Q: The target is a VapC family toxin from a type II toxin-antitoxin system of Acidiferrobacter sp., possibly just one domain of it.

Target sequence: MILYLDTSAYVRLYVREEGHGFVWQASQKAQQIAVHRIAYAETRAAPTKMLCMDRLTRREVTSIKKVFESDWDKTLRIVPDERMMRRAGDFAEYYNLRGYDSVHLAAAESLIIGHGSGFLHAVGLSLLTAD

Starting minibinder, 76 residues: QIRFSDKKSKIVLLAMKFMRAFSSAQSSKEEEVDEAVDEFFKILEEANELLKKPEVTDDDIESFEKKEKEFVEKYQ

Predicted complex (target, then binder):
Amino acid sequence: MILYLDTSAYVRLYVREEGHGFVWQASQKAQQIAVHRIAYAETRAAPTKMLCMDRLTRREVTSIKKVFESDWDKTLRIVPDERMMRRAGDFAEYYNLRGYDSVHLAAAESLIIGHGSGFLHAVGLSLLTAD
Amino acid sequence: QIRFSDKKSKIVLLAMKFMRAFSSAQSSKEEEVDEAVDEFFKILEEANELLKKPEVTDDDIESFEKKEKEFVEKYQ
């Protein structure tokens, strides 16, 4: 199974926050992790924000970056294009999603279609507080 | 020009909502994490089987959503 992670789930692999254990064990059982390419910037930003809040030391931030950078080249990285963004717009209207969440849904859909049969399933989270 | 039917895109959306619940699930015990991960993958494999069908029915969506709700309640 290819497991798509949204940025909030993906970042939990590298920082010890609530949900780390679940996401980490899921990543160990998955054959492949897939993310939207935006996850790079967010995963670089999260440890730095924690450093500013005194929740991490600079040495810990450096270590997290090194591990993340090593993993990044092995991660399936979904690249946005015009069609994906237009599809995200459709999802935002259909499901009353935030724009960012609709982009993740469109990325997950693109992964399923692009790998040939819809037999590969990708799932990510930070959907949705649609009331 | 492959486009999901509205019902297949609903399954993907429900699976993504399910991942959010799973990612924020808390357990103080390691055995509960292992059980939750196993059940999580079982539910995701059911989503994959639904996506393989020629058509996804409203009953399929309701059954899948019920399983997700039961999972969330079990691990809250």

Where does the binder sit?

A: Its first helix lies against target F91, Y95, L105 and A108 and reaches target F22. Its second covers target M1, F22, Q25 and K29. All structures and binding outcomes here are computed predictions, with no assay behind them.

Q: I'll give mutations on the binder and their contacts on the target. Suppose R20I, V37A, E45D and K52R are introduced. In helix 2, V37 rests on F22, Q25 and K29, and E45 on M1; R20 and K52 lack steady partners. What happens to binding?

A: It probably weakens. No reliable pose emerges, so the cause is unclear.

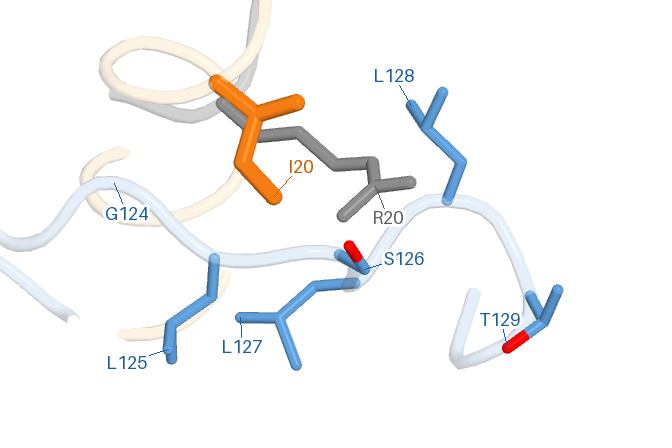
R20I near target L125 and L127, with the old side chain gray, the new one orange and target residues blue. Each close-up shows one of several predicted models, with close polar atoms joined by dashes; only those that persist from model to model count as bonds in the text.

Q: L13, in helix 1, touches target Y95 and L105, while E45 meets M1. Is the L13A, E45H variant going to bind worse?

A: Yes, it is predicted to, and its placement is uncertain. Alanine may leave a hydrophobic gap, though E45H could also contribute.

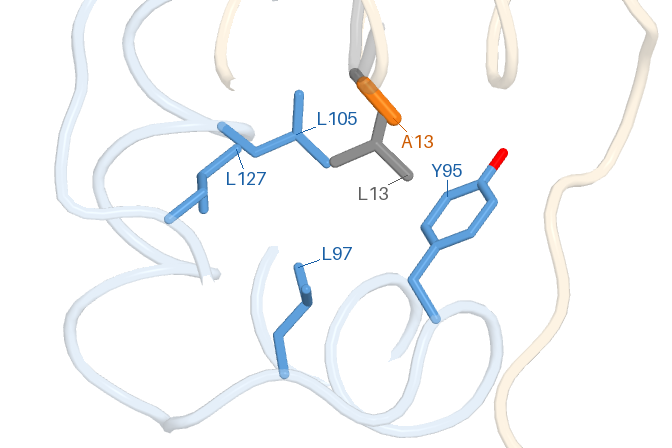
L13A overlaid on the parent's pose, with target Y95, L97 and L105.

Q: M16, in helix 1, contacts target H104 and L105; V33, in helix 2, contacts F22 and Q25. Is complex formation favoured or disfavoured by M16L with V33D?

A: Neither, in the prediction, so the parent stays. L16 fits against target Y4, L105 and A108, plausibly a fair hydrophobic substitute, while D33 only grazes the surface.

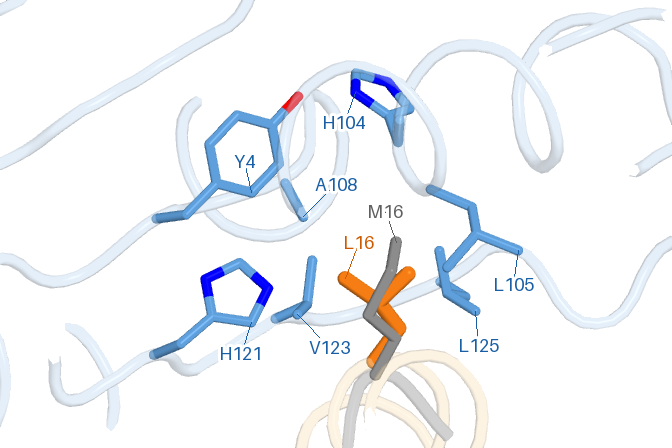
M16L with target Y4, H104, L105 and A108.

Q: In helix 2, D38 forms a salt bridge with target K29, and N48 brushes M1. Is D38P with N48A a gain, a loss or neutral?

A: A predicted loss, without a dependable pose. Proline removes the charge and may distort the helix, but its effect isn't isolated.

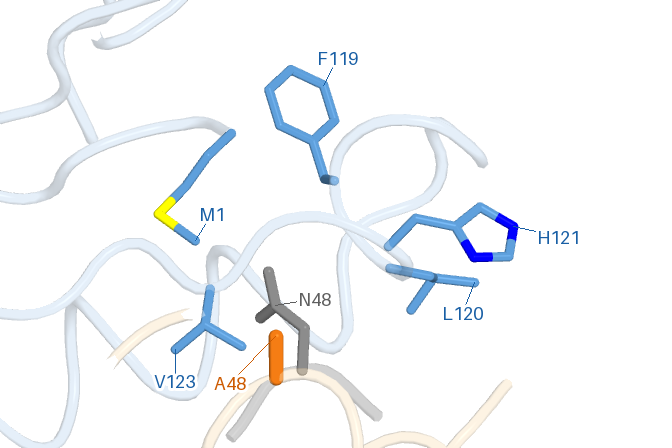
N48A with target M1, L120 and H121.

Q: Suppose L13W and M16V go in, changing the residues over target Y95, H104 and L105. What happens?

A: Probably little, and neither is kept. W13 adds target L97, while V16 holds only L105. One's growth may offset the other's shrinkage.

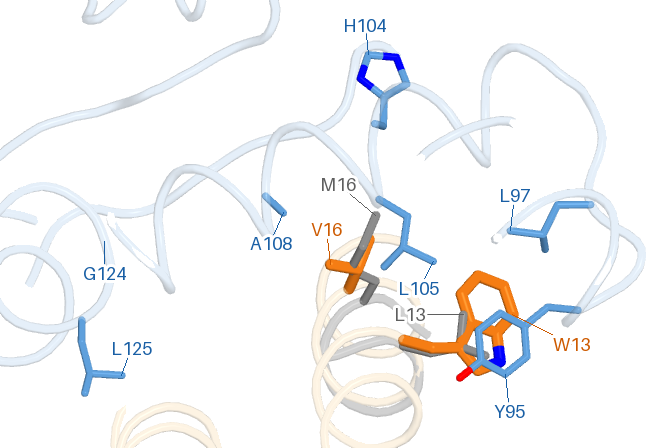
L13W and M16V with target Y95, L97, H104 and L105.

Q: L13 lies on target Y95 and L105, and R20, further along helix 1, has no settled contact. Does the L13Y, R20K variant bind worse?

A: No, it is predicted to bind better, and becomes the parent. Y13 keeps both contacts, K20 forms a salt bridge with target D101, and binder F4 gains backbone hydrogen bonds to R87 and E109. The new charge pair plausibly helps, though the mutations can't be separated.

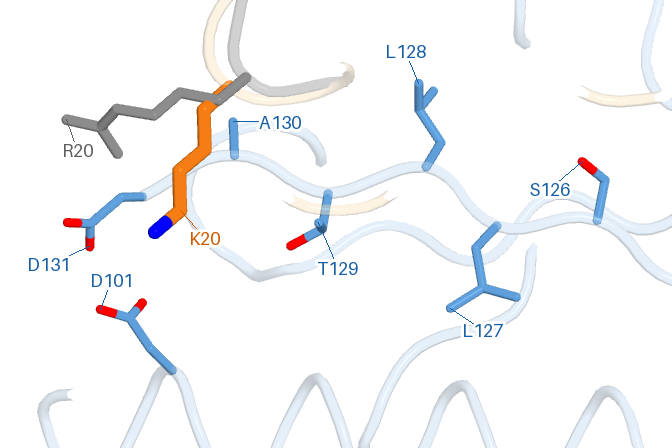
R20K with target D101, S126 and L127.

Q: Do Q1E, M16W, Q26V and F41V favour the complex? Q1 has no regular partner, M16 touches target H104, L105 and L127, Q26 hydrogen-bonds to E18, and F41 covers M1, A26, K29 and A30.

A: They are predicted to disfavour it. The binder shifts: W16 meets target L97, D101 and L105, V26 moves to F22, and V41 keeps only M1 and K29. Binder F4 loses its E109 bond. Perhaps position 16 is too bulky and 41 too small.

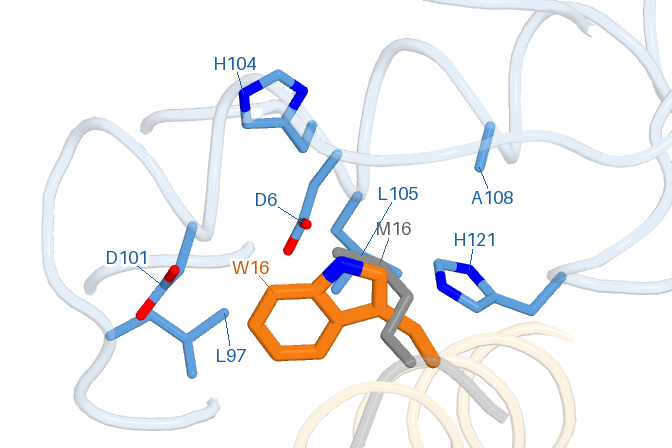
M16W with target L97, D101 and L105.

Q: How would you label I2Y, Y13I, K20R and L44N? I2 skims target I113, Y13 sits on Y95 and L105, K20 pairs with D101, and L44 touches M1.

A: A large predicted loss. Y2 rests on target I113 and I13 keeps both partners, but R20 trades D101 for L125, and N44 merely brushes F119, L120 and H121. Losing both a salt bridge and a hydrophobic contact may explain it.

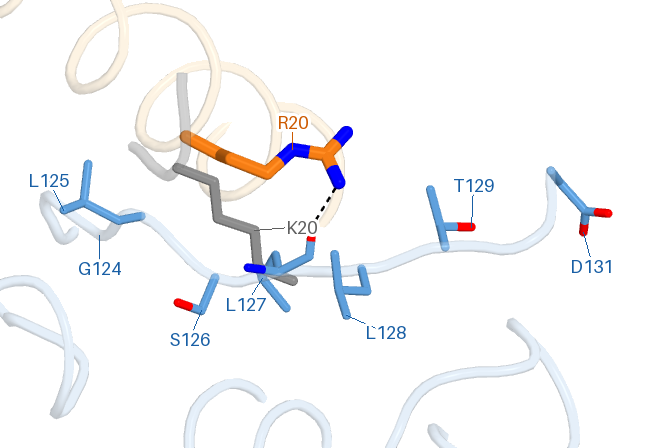
K20R with target L125, S126 and L127.

Q: Suppose the binder takes D6L, V37I, E45Q and L51K. D6 grazes target Y95, V37 contacts Q25, A26 and K29, E45 meets M1, and L51 leans on I112. What follows?

A: Binding probably weakens greatly. Lysine may suit hydrophobic target I112 poorly, but there is no trustworthy pose to confirm that.

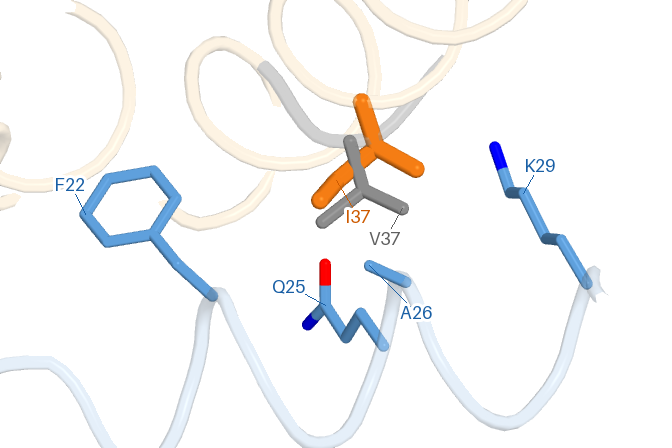
V37I with target F22, Q25, A26 and K29.

Q: V12, in helix 1, touches target L105 and I112; L44, in helix 2, touches M1. Will V12T with L44A bind worse?

A: Yes, by prediction. A44 still reaches target M1, but T12 retains only L105, the pose moves, and binder F4's bond to E109 goes. Polar threonine may be a poor match for this greasy patch.

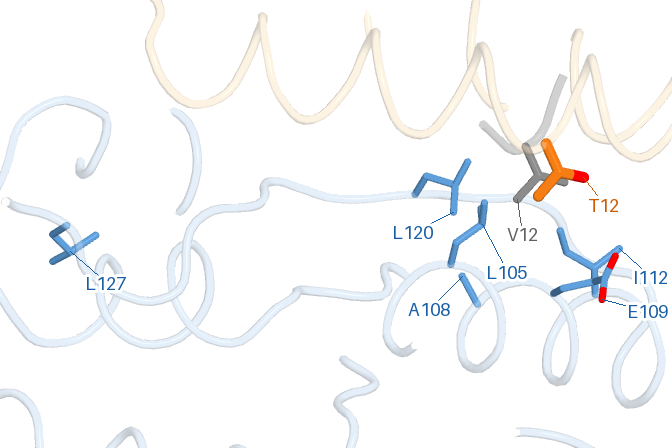
V12T with target L105, A108 and I112.

Q: Y13 lies against target Y95 and L105, and D34 hydrogen-bonds to Q25. Is the complex favoured or disfavoured by Y13F with D34E?

A: Neither; computed binding is about equal, and the parent stays. F13 keeps both partners and adds target L97, while E34 hardly reaches Q25. The tyrosine hydroxyl seems dispensable.

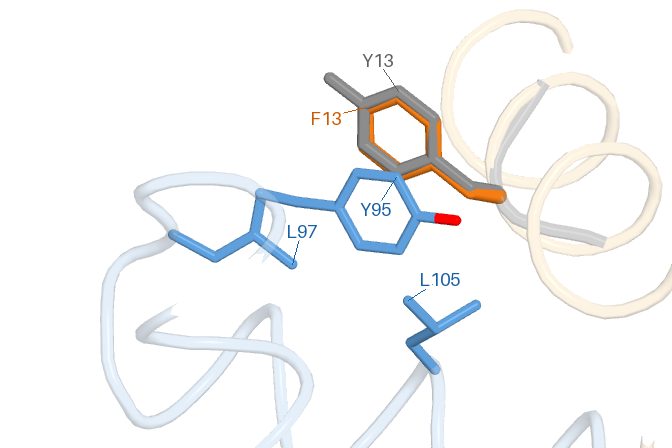
Y13F with target Y95, L97 and L105.

Q: Gain, loss or neutral for V12Y, M16N, M19L and D38Q? V12 and M16 cover the patch around target L105, M19 skims L5, and D38 pairs with K29.

A: A large predicted loss, with no convincing placement. Crowding at 12, polarity at 16 and the missing charge at 38 are all candidates.

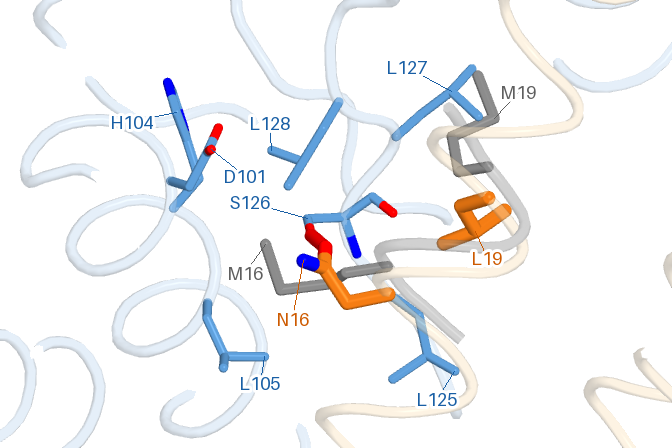
M16N and M19L with target H104, L105 and L127.

Q: Suppose F4P and A25I are introduced. F4, in the opening loop, touches target E109, I112 and I113, its backbone bonding to R87 and E109. A25 touches target F22. What happens?

A: Binding probably weakens. I25 stays on target F22, but P4 has no lasting contact. Proline lacks a backbone NH and restricts the chain, which may release the loop.

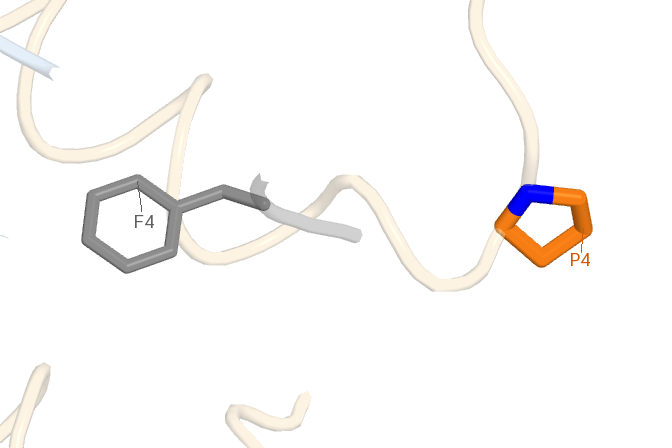
F4P, with the parent overlaid on the variant's pose.

Q: K10 rests on target Y95, and K20 pairs with D101. Is the K10F, K20N variant going to bind worse?

A: Yes, that is the prediction. F10 keeps target Y95, while N20 contacts L127 and hydrogen-bonds to the T129 backbone. That apparently fails to replace the salt bridge and binder F4's backbone bonds, which also disappear.

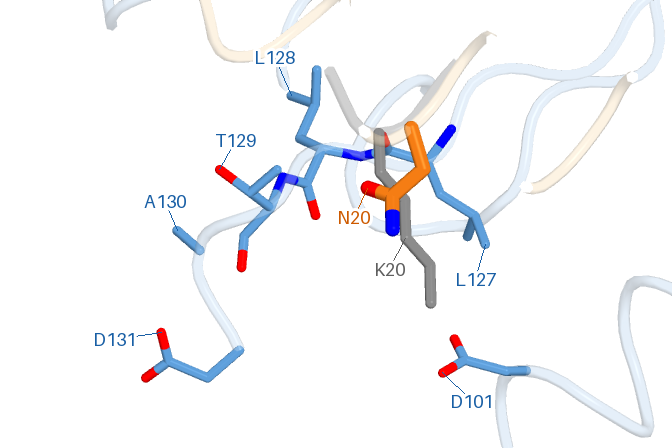
K20N with target D101, L127 and T129.

Q: Loop residue R3 lies against target R87, positive beside positive, and E45 meets M1. Do R3Q and E45D favour the complex?

A: They disfavour it, as modelled. Q3 has no steady partner, D45 scarcely reaches target M1, and binder F4 loses its E109 bond. Lost packing may outweigh any relief from repulsion.

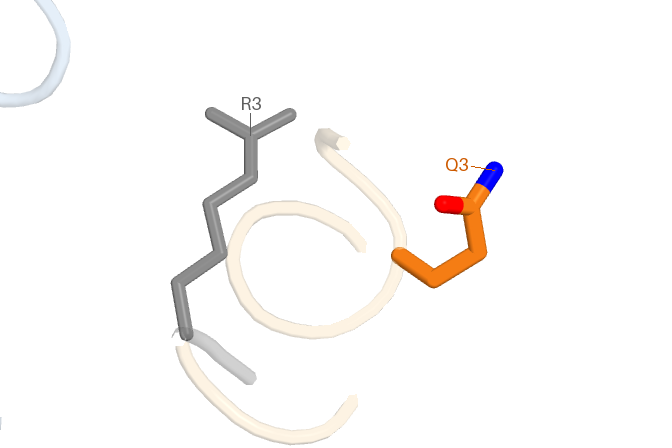
R3Q, with the parent overlaid on the variant's pose.

Q: How would you label R3H with M19S? R3 sits against target R87, and M19, in helix 1, only brushes L5.

A: A predicted gain, and the new parent. In a shifted pose, H3 still packs against target R87, while S19 lightly touches H121 and A122. Mostly neutral histidine may preserve packing without repulsion, though the smaller serine could matter too.

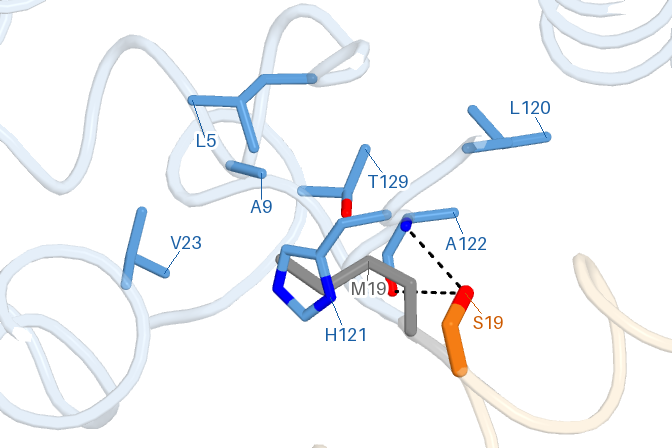
M19S with target L5, H121 and A122.

Q: Suppose F4L, V12L, S27A and V37L go in. F4 contacts target R87, E109, I112 and I113; V12 touches L105 and I112; S27 hydrogen-bonds to E18; V37 covers F22, Q25, A26 and K29. What happens?

A: Binding likely improves, and all four are kept. As the pose adjusts, L12 spans target L105, A108, E109 and I112. L4 retains I113 and the E109 bond, A27 bonds backbone to backbone with G19, and L37 keeps valine's partners. Binder S9 and K10 gain hydrogen bonds to Y95. Fuller packing at 12 is one possible reason, though no mutation is isolated.

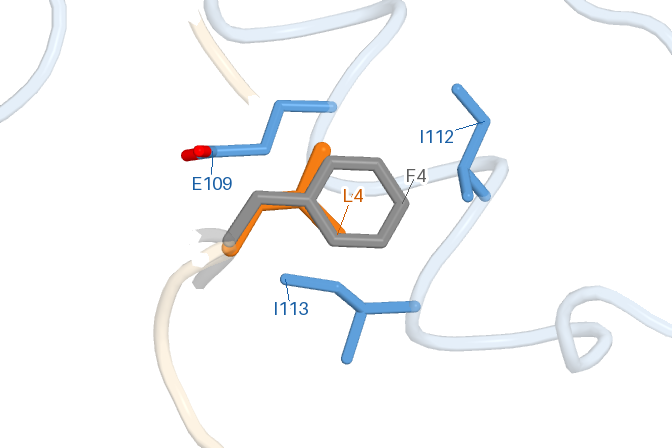
F4L with target E109, I112 and I113.

Q: Which design is best overall?

A: That variant, carrying R3H, F4L, V12L, L13Y, M19S, R20K, S27A and V37L. It is predicted to bind far better than the start, with a confidently modelled interface.

Its sequence: QIHLSDKKSKILYLAMKFSKAFSSAQASKEEEVDEALDEFFKILEEANELLKKPEVTDDDIESFEKKEKEFVEKYQ

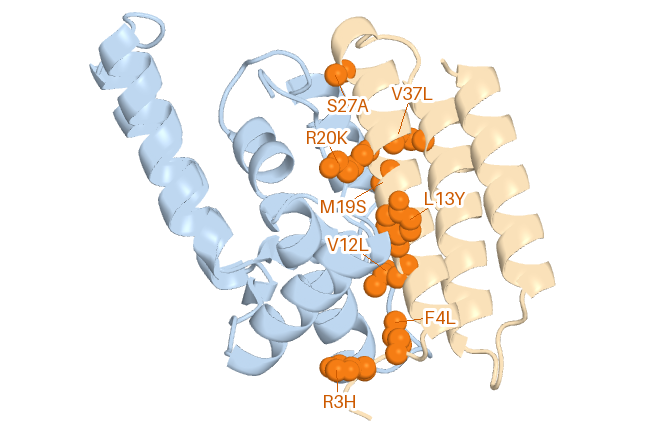
The final complex, with the target pale blue, the binder pale orange and side chains that differ from the start as orange spheres.

Q: What does this target want from a binder?

A: Since mutations come in groups, each preference is an inference. The predictions favour a hydrophobic helix face over target Y95, L97, L105 and I112: leucine at 12, an aromatic at 13, and a moderate nonpolar residue such as methionine at 16. Beside these, lysine at 20 pairs with target D101. In the loop, they favour histidine at 3 against target R87 and a hydrophobic residue at 4 whose backbone bonds to E109. In helix 2, they favour leucine at 37 and phenylalanine at 41 over target A26 and K29, aspartate at 38 for K29's charge, and keeping binder L44, E45 and L51.

They argue against proline at 4 or 38, polar or very bulky residues at 12 and 16, and replacing lysine at 20, even with arginine.